Minibinder substitutions against a halobacterial output domain-containing protein

The target is a halobacterial output domain-containing protein from Halorientalis.

Target sequence, possibly a single domain of the protein: MTPPDDREVAYDAETGTYRTSYDPSTQNPSIRVLEAVGAVRDAEPTTLDPLDEYVDPDALDHVFGPTTEKSGVHGSLSFNYEGLLVVVHSDGEIELREQV

Starting binder sequence: MRKEFVIEFPNMLVIVIVIYEGGEVTLEIYAYERDKKGERWELPMVLELYPSEEDAKGYEIQVPFVDNKGNKYIIRVVLYEGGEVEVEVIMIPR

The two are predicted to dock like this:
Amino acid sequence: MTPPDDREVAYDAETGTYRTSYDPSTQNPSIRVLEAVGAVRDAEPTTLDPLDEYVDPDALDHVFGPTTEKSGVHGSLSFNYEGLLVVVHSDGEIELREQV
Amino acid sequence: MRKEFVIEFPNMLVIVIVIYEGGEVTLEIYAYERDKKGERWELPMVLELYPSEEDAKGYEIQVPFVDNKGNKYIIRVVLYEGGEVEVEVIMIPR
């Protein structure tokens, strides 16, 4: 039905996790986080709390974005945002979980 | 082998853990802030990184963090050859 591309956020009921992705070689994860949270909350990103009150978006993009000089880094960064636990992975996966 | 560093500010607590196990290196950075009442530590950010053993011979990362009062910090971690670790946390002047 819906193509698996851009803006897609899939829900995994077994883990209670929304999943999406970004391309770390070309895309900044901070923008994708806003889009994904907006999709989960059915809200425009401009109506969400400012991301920079929860995580420094430049830090997120520096660590996992296309401008990182150490492309061999594997890891993840997690933070709470809009009632979700957000996890950004260096391989391009983004996870969102409802806080209980 | 596990190394732990704890750095505390009035509204921020940073815990850095470096684990050397089976030829692998795990770097964990926990950044806590006070809740709105100033009573409990809450954990808004966790960073986990897995540099390769070769990268860990001089690996440096600087992680900015903004707490719930708008204070900005830089968490700097350097992993040296031989397993030495340097951790520094500074507040960025406005």
């Amino acid at each position: 039905m819906t193509p698996p591309d851009d803006r897609e956020v899939a829900y995994d009921a077994e883990t209670g996790t929304y999943r999406t992705s970004y391309d770390p070689s070309t895309q900044n994860p901070s923008i994708r986080v806003l889009e994904a949270v907006g999709a989960v909350r059915d809200a425009e990103p401009t109506t969400l709390d400012p991301l920079d009150e929860y995580v420094d978006p430049d830090a997120l993009d520096h660590v996992f974005g296309p401008t990182t000089e150490k492309s061999g880094v594997h890891g993840s960064l997690s933070f709470n945002y809009e009632g979700l636990l957000v996890v950004v992975h260096s391989d391009g996966e983004i996870e969102l979980r409802e806080q209980v | 082998m596990r190394k732990e560093f704890v750095i505390e500010f009035p509204n921020m607590l940073v815990i850095v853990i470096v684990i050397y196990e089976g030829g692998e290196v795990t770097l964990e950075i926990y950044a806590y802030e006070r809740d709105k009442k100033g009573e409990r530590w809450e954990l808004p950010m966790v960073l986990e990184l897995y540099p390769s053993e070769e990268d860990a011979k001089g690996y440096e990362i600087q992680v900015p963090f903004v707490d719930n009062k708008g204070n900005k910090y830089i968490i700097r971690v350097v992993l040296y050859e031989g397993g030495e670790v340097e951790v520094e946390v500074i507040m960025i002047p406005r």

All structures and binding effects described here come from computation rather than measurement.

1. In the starting binder, M45 lies on strand 4 and rests against the target's L77. What does M45→V do to affinity for the target? It reduces the predicted affinity, so the starting design remains the running best. The mutant cannot be placed reliably on the target, but valine may simply be too short to reach the hydrophobic surface that methionine covers.

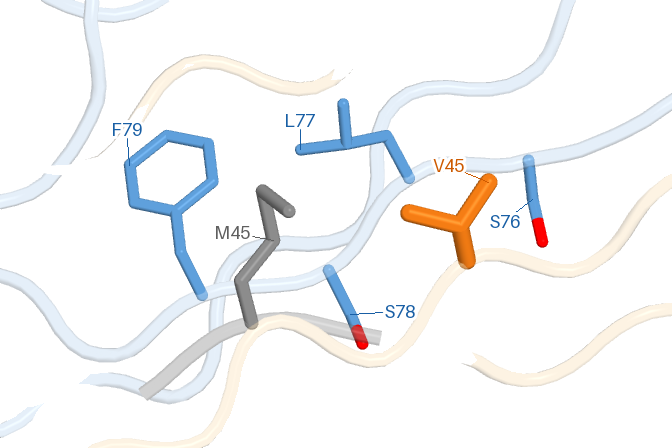
M45→V overlaid on the earlier pose, with the old side chain gray, the new one orange, and target residues S76, L77, S78 and F79 blue. Throughout, dashed lines are the polar contacts of just the one model drawn; the text counts only contacts that most of the models share.

2. Is the binder improved by M45→L, another replacement for the methionine that meets the target's L77? It appears not; predicted binding worsens, and M45 stays. Again no dependable bound structure emerges. Leucine is hydrophobic and close to methionine in size, which suggests that the flexible, unbranched shape matters here.

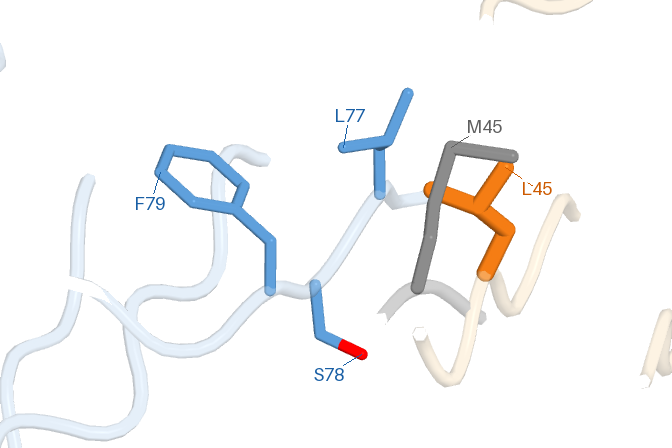
M45→L overlaid on the earlier pose, beside target residues L77, S78 and F79.

3. On strand 5, the binder's I61 only grazes the target's V63. Would the I61→V mutant bind more weakly than the running best, or more strongly? More weakly, by prediction, and it is set aside. Its placement is uncertain, and so faint an original contact does little to explain the loss.

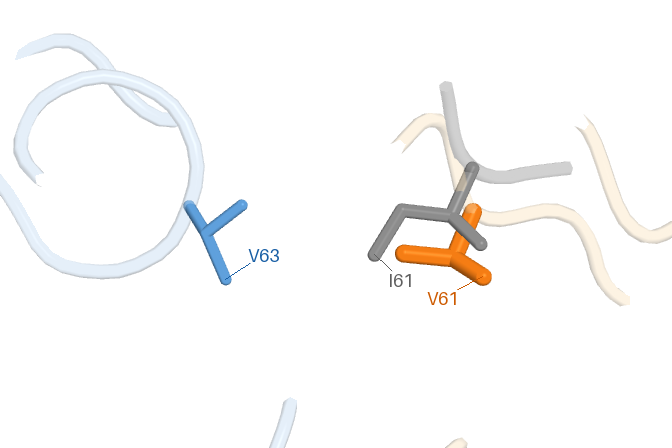
I61→V overlaid on the earlier pose, near target residue V63.

4. The binder's P44, on strand 4, brushes the target's S78, F79 and N80. What consequence does P44→H have for binding? Modelled binding becomes weaker, and proline is retained. No clear binding arrangement is found. A larger, polar ring may suit this spot poorly, though there are no trustworthy contacts to confirm it.

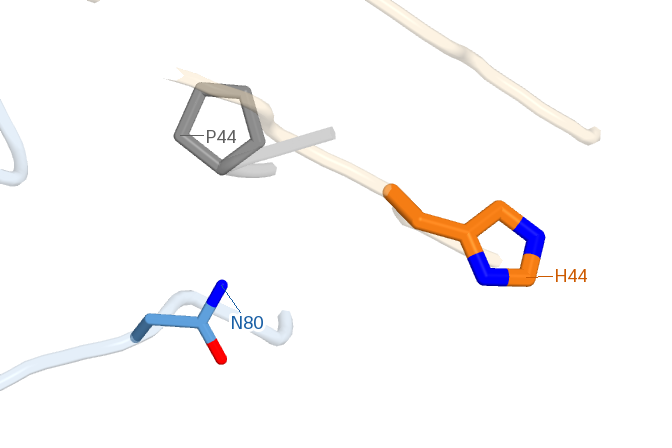
P44→H overlaid on the earlier pose, near target residue N80.

5. In a binder loop, P64 sits against the target's D56 and A59. Does P64→A affect how the binder binds? It seems to: predicted binding improves, and this mutant becomes the running best. A64 still lies against D56 but no longer against A59. Unlike proline, alanine has a backbone NH and more freedom of movement, which may help the loop settle beside D56.

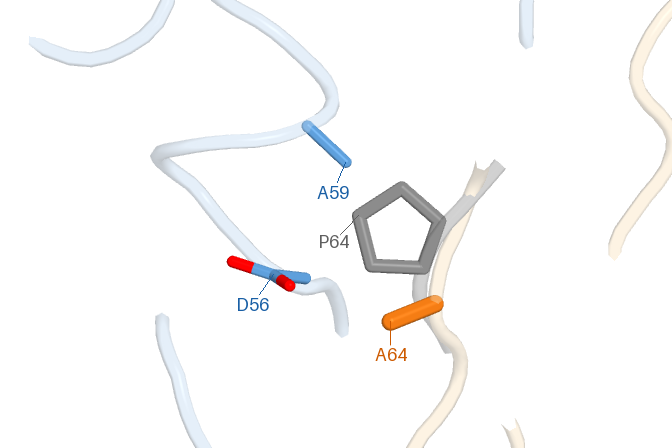
P64→A with target residues D56 and A59.

6. The binder's loop residue D55 makes only glancing contact with the target's S71 and G72. Is binding increased, decreased or unchanged by D55→P? Decreased, according to the computation, so D55 stays. The mutant has no well-defined position on the target. Proline removes a charge and restricts the backbone, and either change could disturb the loop.

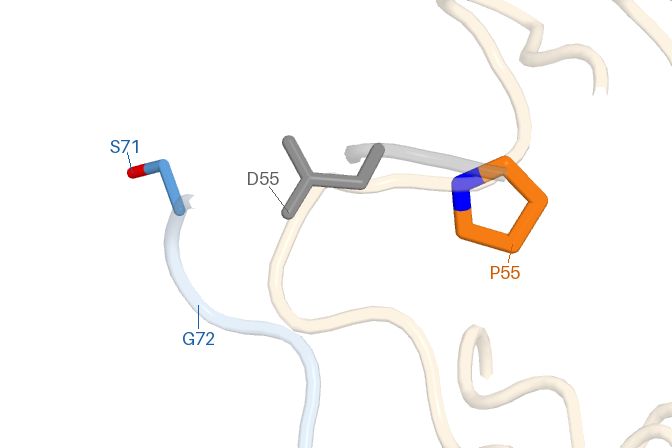
D55→P overlaid on the earlier pose, near target residues S71 and G72.

7. P51, in the binder loop after strand 4, lightly touches the target's V73. What does P51→N do to affinity? It is predicted to reduce it, and the running best stands. The bound structure is too uncertain to interpret, but a polar amide is plausibly a poorer neighbour for valine than proline's nonpolar ring.

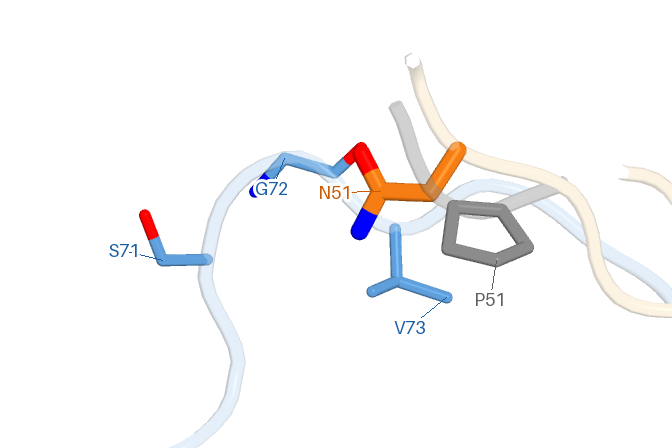
P51→N overlaid on the earlier pose, near target residues S71, G72 and V73.

8. With A64 in place, the binder's I61 packs against the target's V63. Is this binder improved by I61→V? It appears so: computed binding strengthens, and V61 joins A64 in the running best. The shorter side chain only skims V63, so the contacts do not explain the gain. The same substitution fares worse in mutant 3, suggesting that its value depends on the nearby loop around position 64.

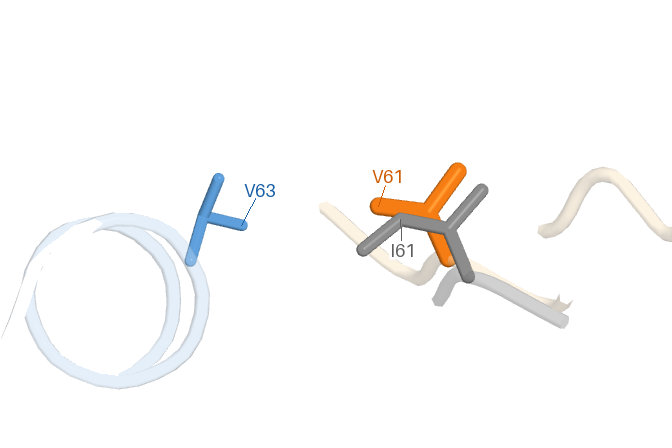
I61→V with target residue V63.

9. In the running best, the binder's M45 now leans on the target's F79. Would the M45→L mutant bind more weakly or more strongly? Much more weakly, the prediction says, and methionine is kept. No reliable complex is obtained. Together with mutants 1 and 2, this suggests that branched side chains cannot match methionine's reach and flexibility along this target strand.

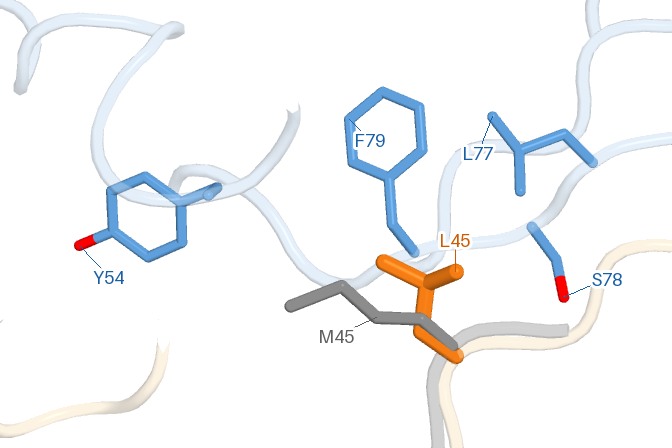
M45→L with target residues Y54, L77, S78 and F79.

10. The binder's loop residue Y50 forms a backbone-to-backbone hydrogen bond with the target's H74 and lies against H74 and G75. What follows for binding from Y50→L? Predicted binding becomes far weaker, so Y50 stays. Leucine preserves the hydrogen bond and the packing with H74 but loses G75. A flat aromatic ring may cover the backbone around that glycine in a way leucine cannot.

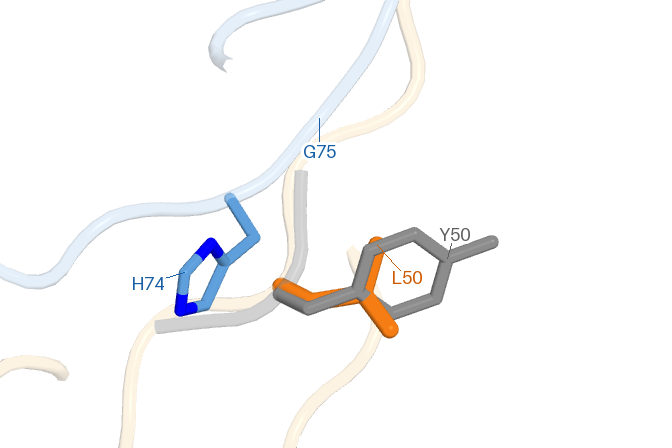
Y50→L with target residues H74 and G75.

11. From a binder loop, F65 reaches the target's L77. Does F65→P affect binding? It seems to: modelled binding improves greatly, and P65 is carried forward with V61 and A64. Proline itself just brushes the target's Y54 and V55. Elsewhere, the binder's M45, P51 and Y59 gain packing against the target's L77, V73 and K70, respectively. Removing the bulky ring and stiffening the loop may let the whole binding face sit better.

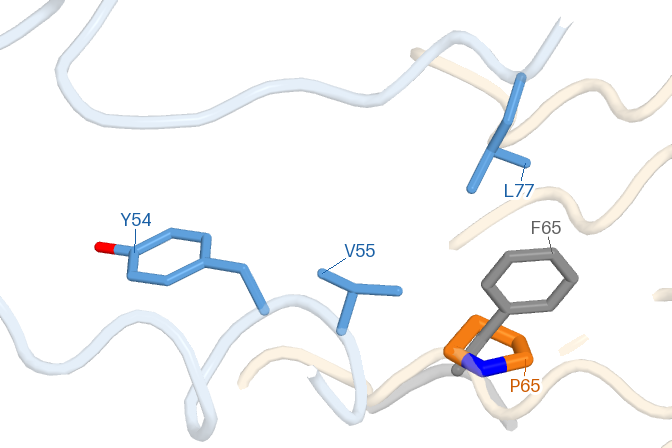
F65→P with target residues Y54, V55 and L77.

12. The binder's P51 now rests on the target's V73. Should the effect of P51→M be classed as increased, decreased or unchanged binding? About unchanged, by prediction, so the running best keeps proline. Methionine makes the same contact with V73. Given the poorer result with asparagine in an earlier background, nonpolar character may matter more here than the proline ring itself.

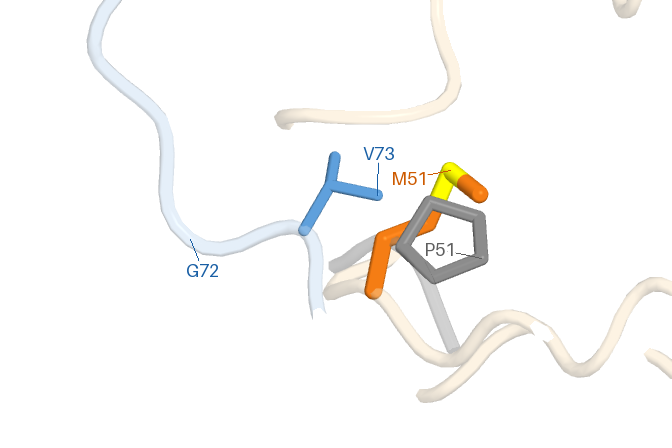
P51→M with target residues G72 and V73.

13. Q62, on the binder's strand 5, has marginal contact with the target's helical residues A59 and V63. What does Q62→V do to affinity? It sharply reduces the expected affinity, and this mutant is dropped. No convincing bound arrangement is found, and glutamine's slight contacts do not account for so large a loss.

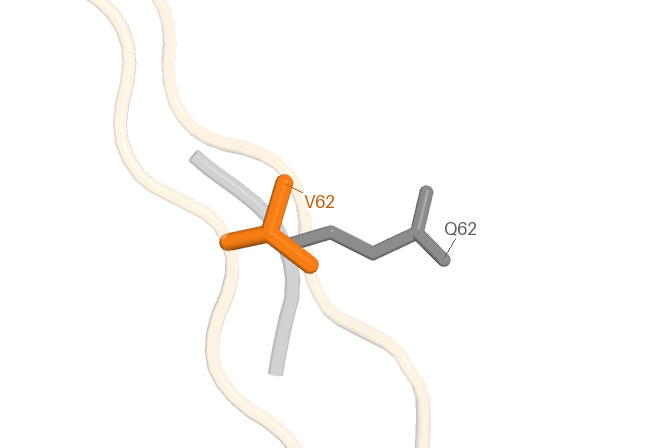
Q62→V overlaid on the earlier pose, with no target residue close enough to be drawn.

14. The binder's P44 grazes the target's S78 and N80, while its Q62 grazes the target's A59 and V63. Is the binder improved by P44→I and Q62→V together? It appears so: predicted binding is stronger, and both enter the running best. I44 lightly touches S78, F79 and N80, and V62 keeps the faint contacts of glutamine. Comparison with mutant 13 shows that I44 helps when V62 is present, perhaps because isoleucine suits a strand better than proline does. Its effect without V62 is untested.

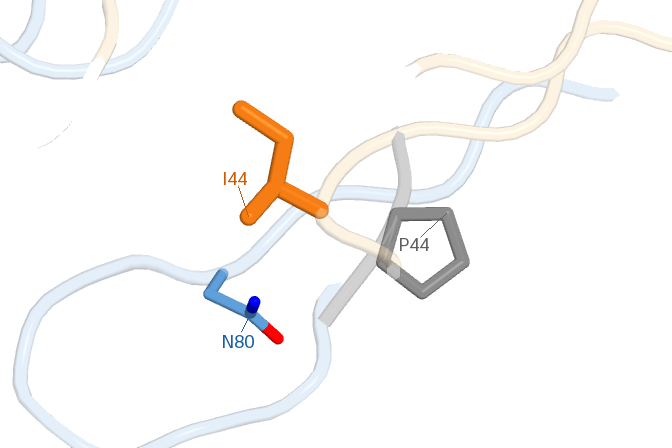
P44→I with target residue N80.

15. The binder's A64 packs against the target's D56 and shares a backbone-to-backbone hydrogen bond with it, while neighbouring P65 skims the target's Y54 and V55. Would a mutant with A64→R and P65→W bind more weakly than the running best, or more strongly? Far more weakly, as modelled, and neither substitution is kept. R64 has a backbone hydrogen bond to D56 but loses the packing, and W65 finds no lasting target contact. Although the binder's Y50 gains packing with the target's H74, its V66 loses packing with the target's E53 and Y54, along with a backbone hydrogen bond to Y54. The added bulk may displace the loop, but neither substitution can be blamed alone.

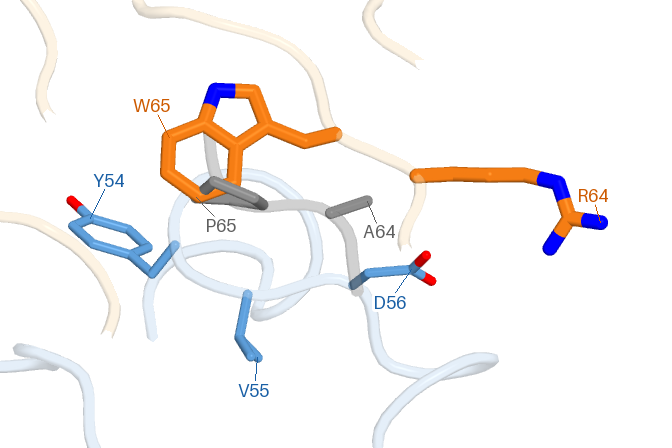
A64→R and P65→W with target residues Y54, V55 and D56.

16. On strand 4, the binder's I44 brushes the target's S78, F79 and N80, and its L49 nestles against the target's F64 and V73. What consequence do I44→Q and L49→F together have for binding? Computed binding becomes much weaker, and the running best stands. Q44 hydrogen-bonds to the backbone of the target's Y54 and pairs backbones with N80, to which the binder's L43 also gains a backbone hydrogen bond. F49 keeps leucine's partners and adds the target's V63 and G75. These extra contacts do not explain the loss. Crowding by phenylalanine or the cost of burying a polar glutamine could contribute, but the two cannot be separated.

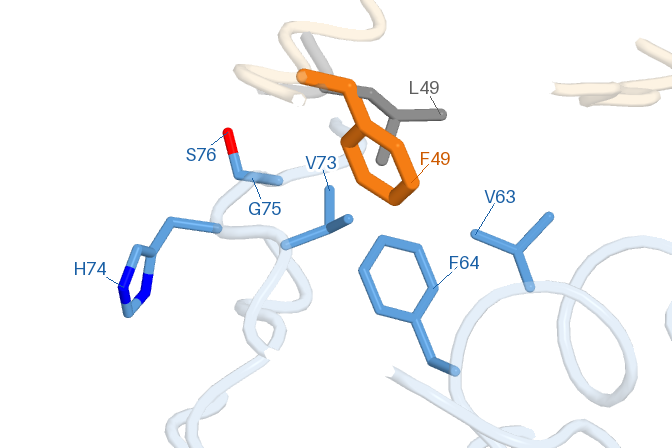
L49→F with target residues V63, F64, V73, H74, G75 and S76.

The best design overall is mutant 14, which carries P44→I, I61→V, Q62→V, P64→A and F65→P. It is predicted to bind far better than the starting design, and its interface is modelled with confidence.

Final binder sequence: MRKEFVIEFPNMLVIVIVIYEGGEVTLEIYAYERDKKGERWELIMVLELYPSEEDAKGYEVVVAPVDNKGNKYIIRVVLYEGGEVEVEVIMIPR

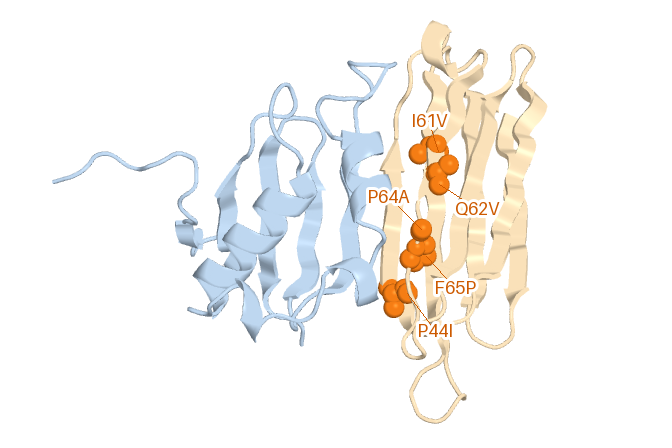
The whole final complex, with the target pale blue, the binder pale orange, and side chains that differ from the start as orange spheres.

For this target, the predictions favor a binder that pairs a strand with the target's own: binder V46, E48 and Y50 form backbone hydrogen bonds with target S78, S76 and H74, respectively. Hydrophobic side chains support the pairing, with binder M45, L47 and L49 covering the patch formed by target L77, F64 and V73. Flexible methionine is preferred at binder position 45, tyrosine over leucine at 50, and a nonpolar residue such as proline or methionine at 51. The binder's Y59 adds aromatic packing against target K70 and V73.

The predictions also favor a compact binder loop, with alanine at 64 and proline at 65. In this arrangement, binder A64 and V66 bond to the backbones of target D56 and Y54, and the binder's positively charged K72 forms a salt bridge with D56. Some preferences are conditional: binder V61 is favored once A64 is present, and V62 only alongside I44.

The binder changes that the predictions advise against are valine or leucine at 45, histidine at 44, asparagine at 51, proline at 55, and the pairs R64 with W65 and Q44 with F49. Extra contacts alone do not ensure stronger predicted binding.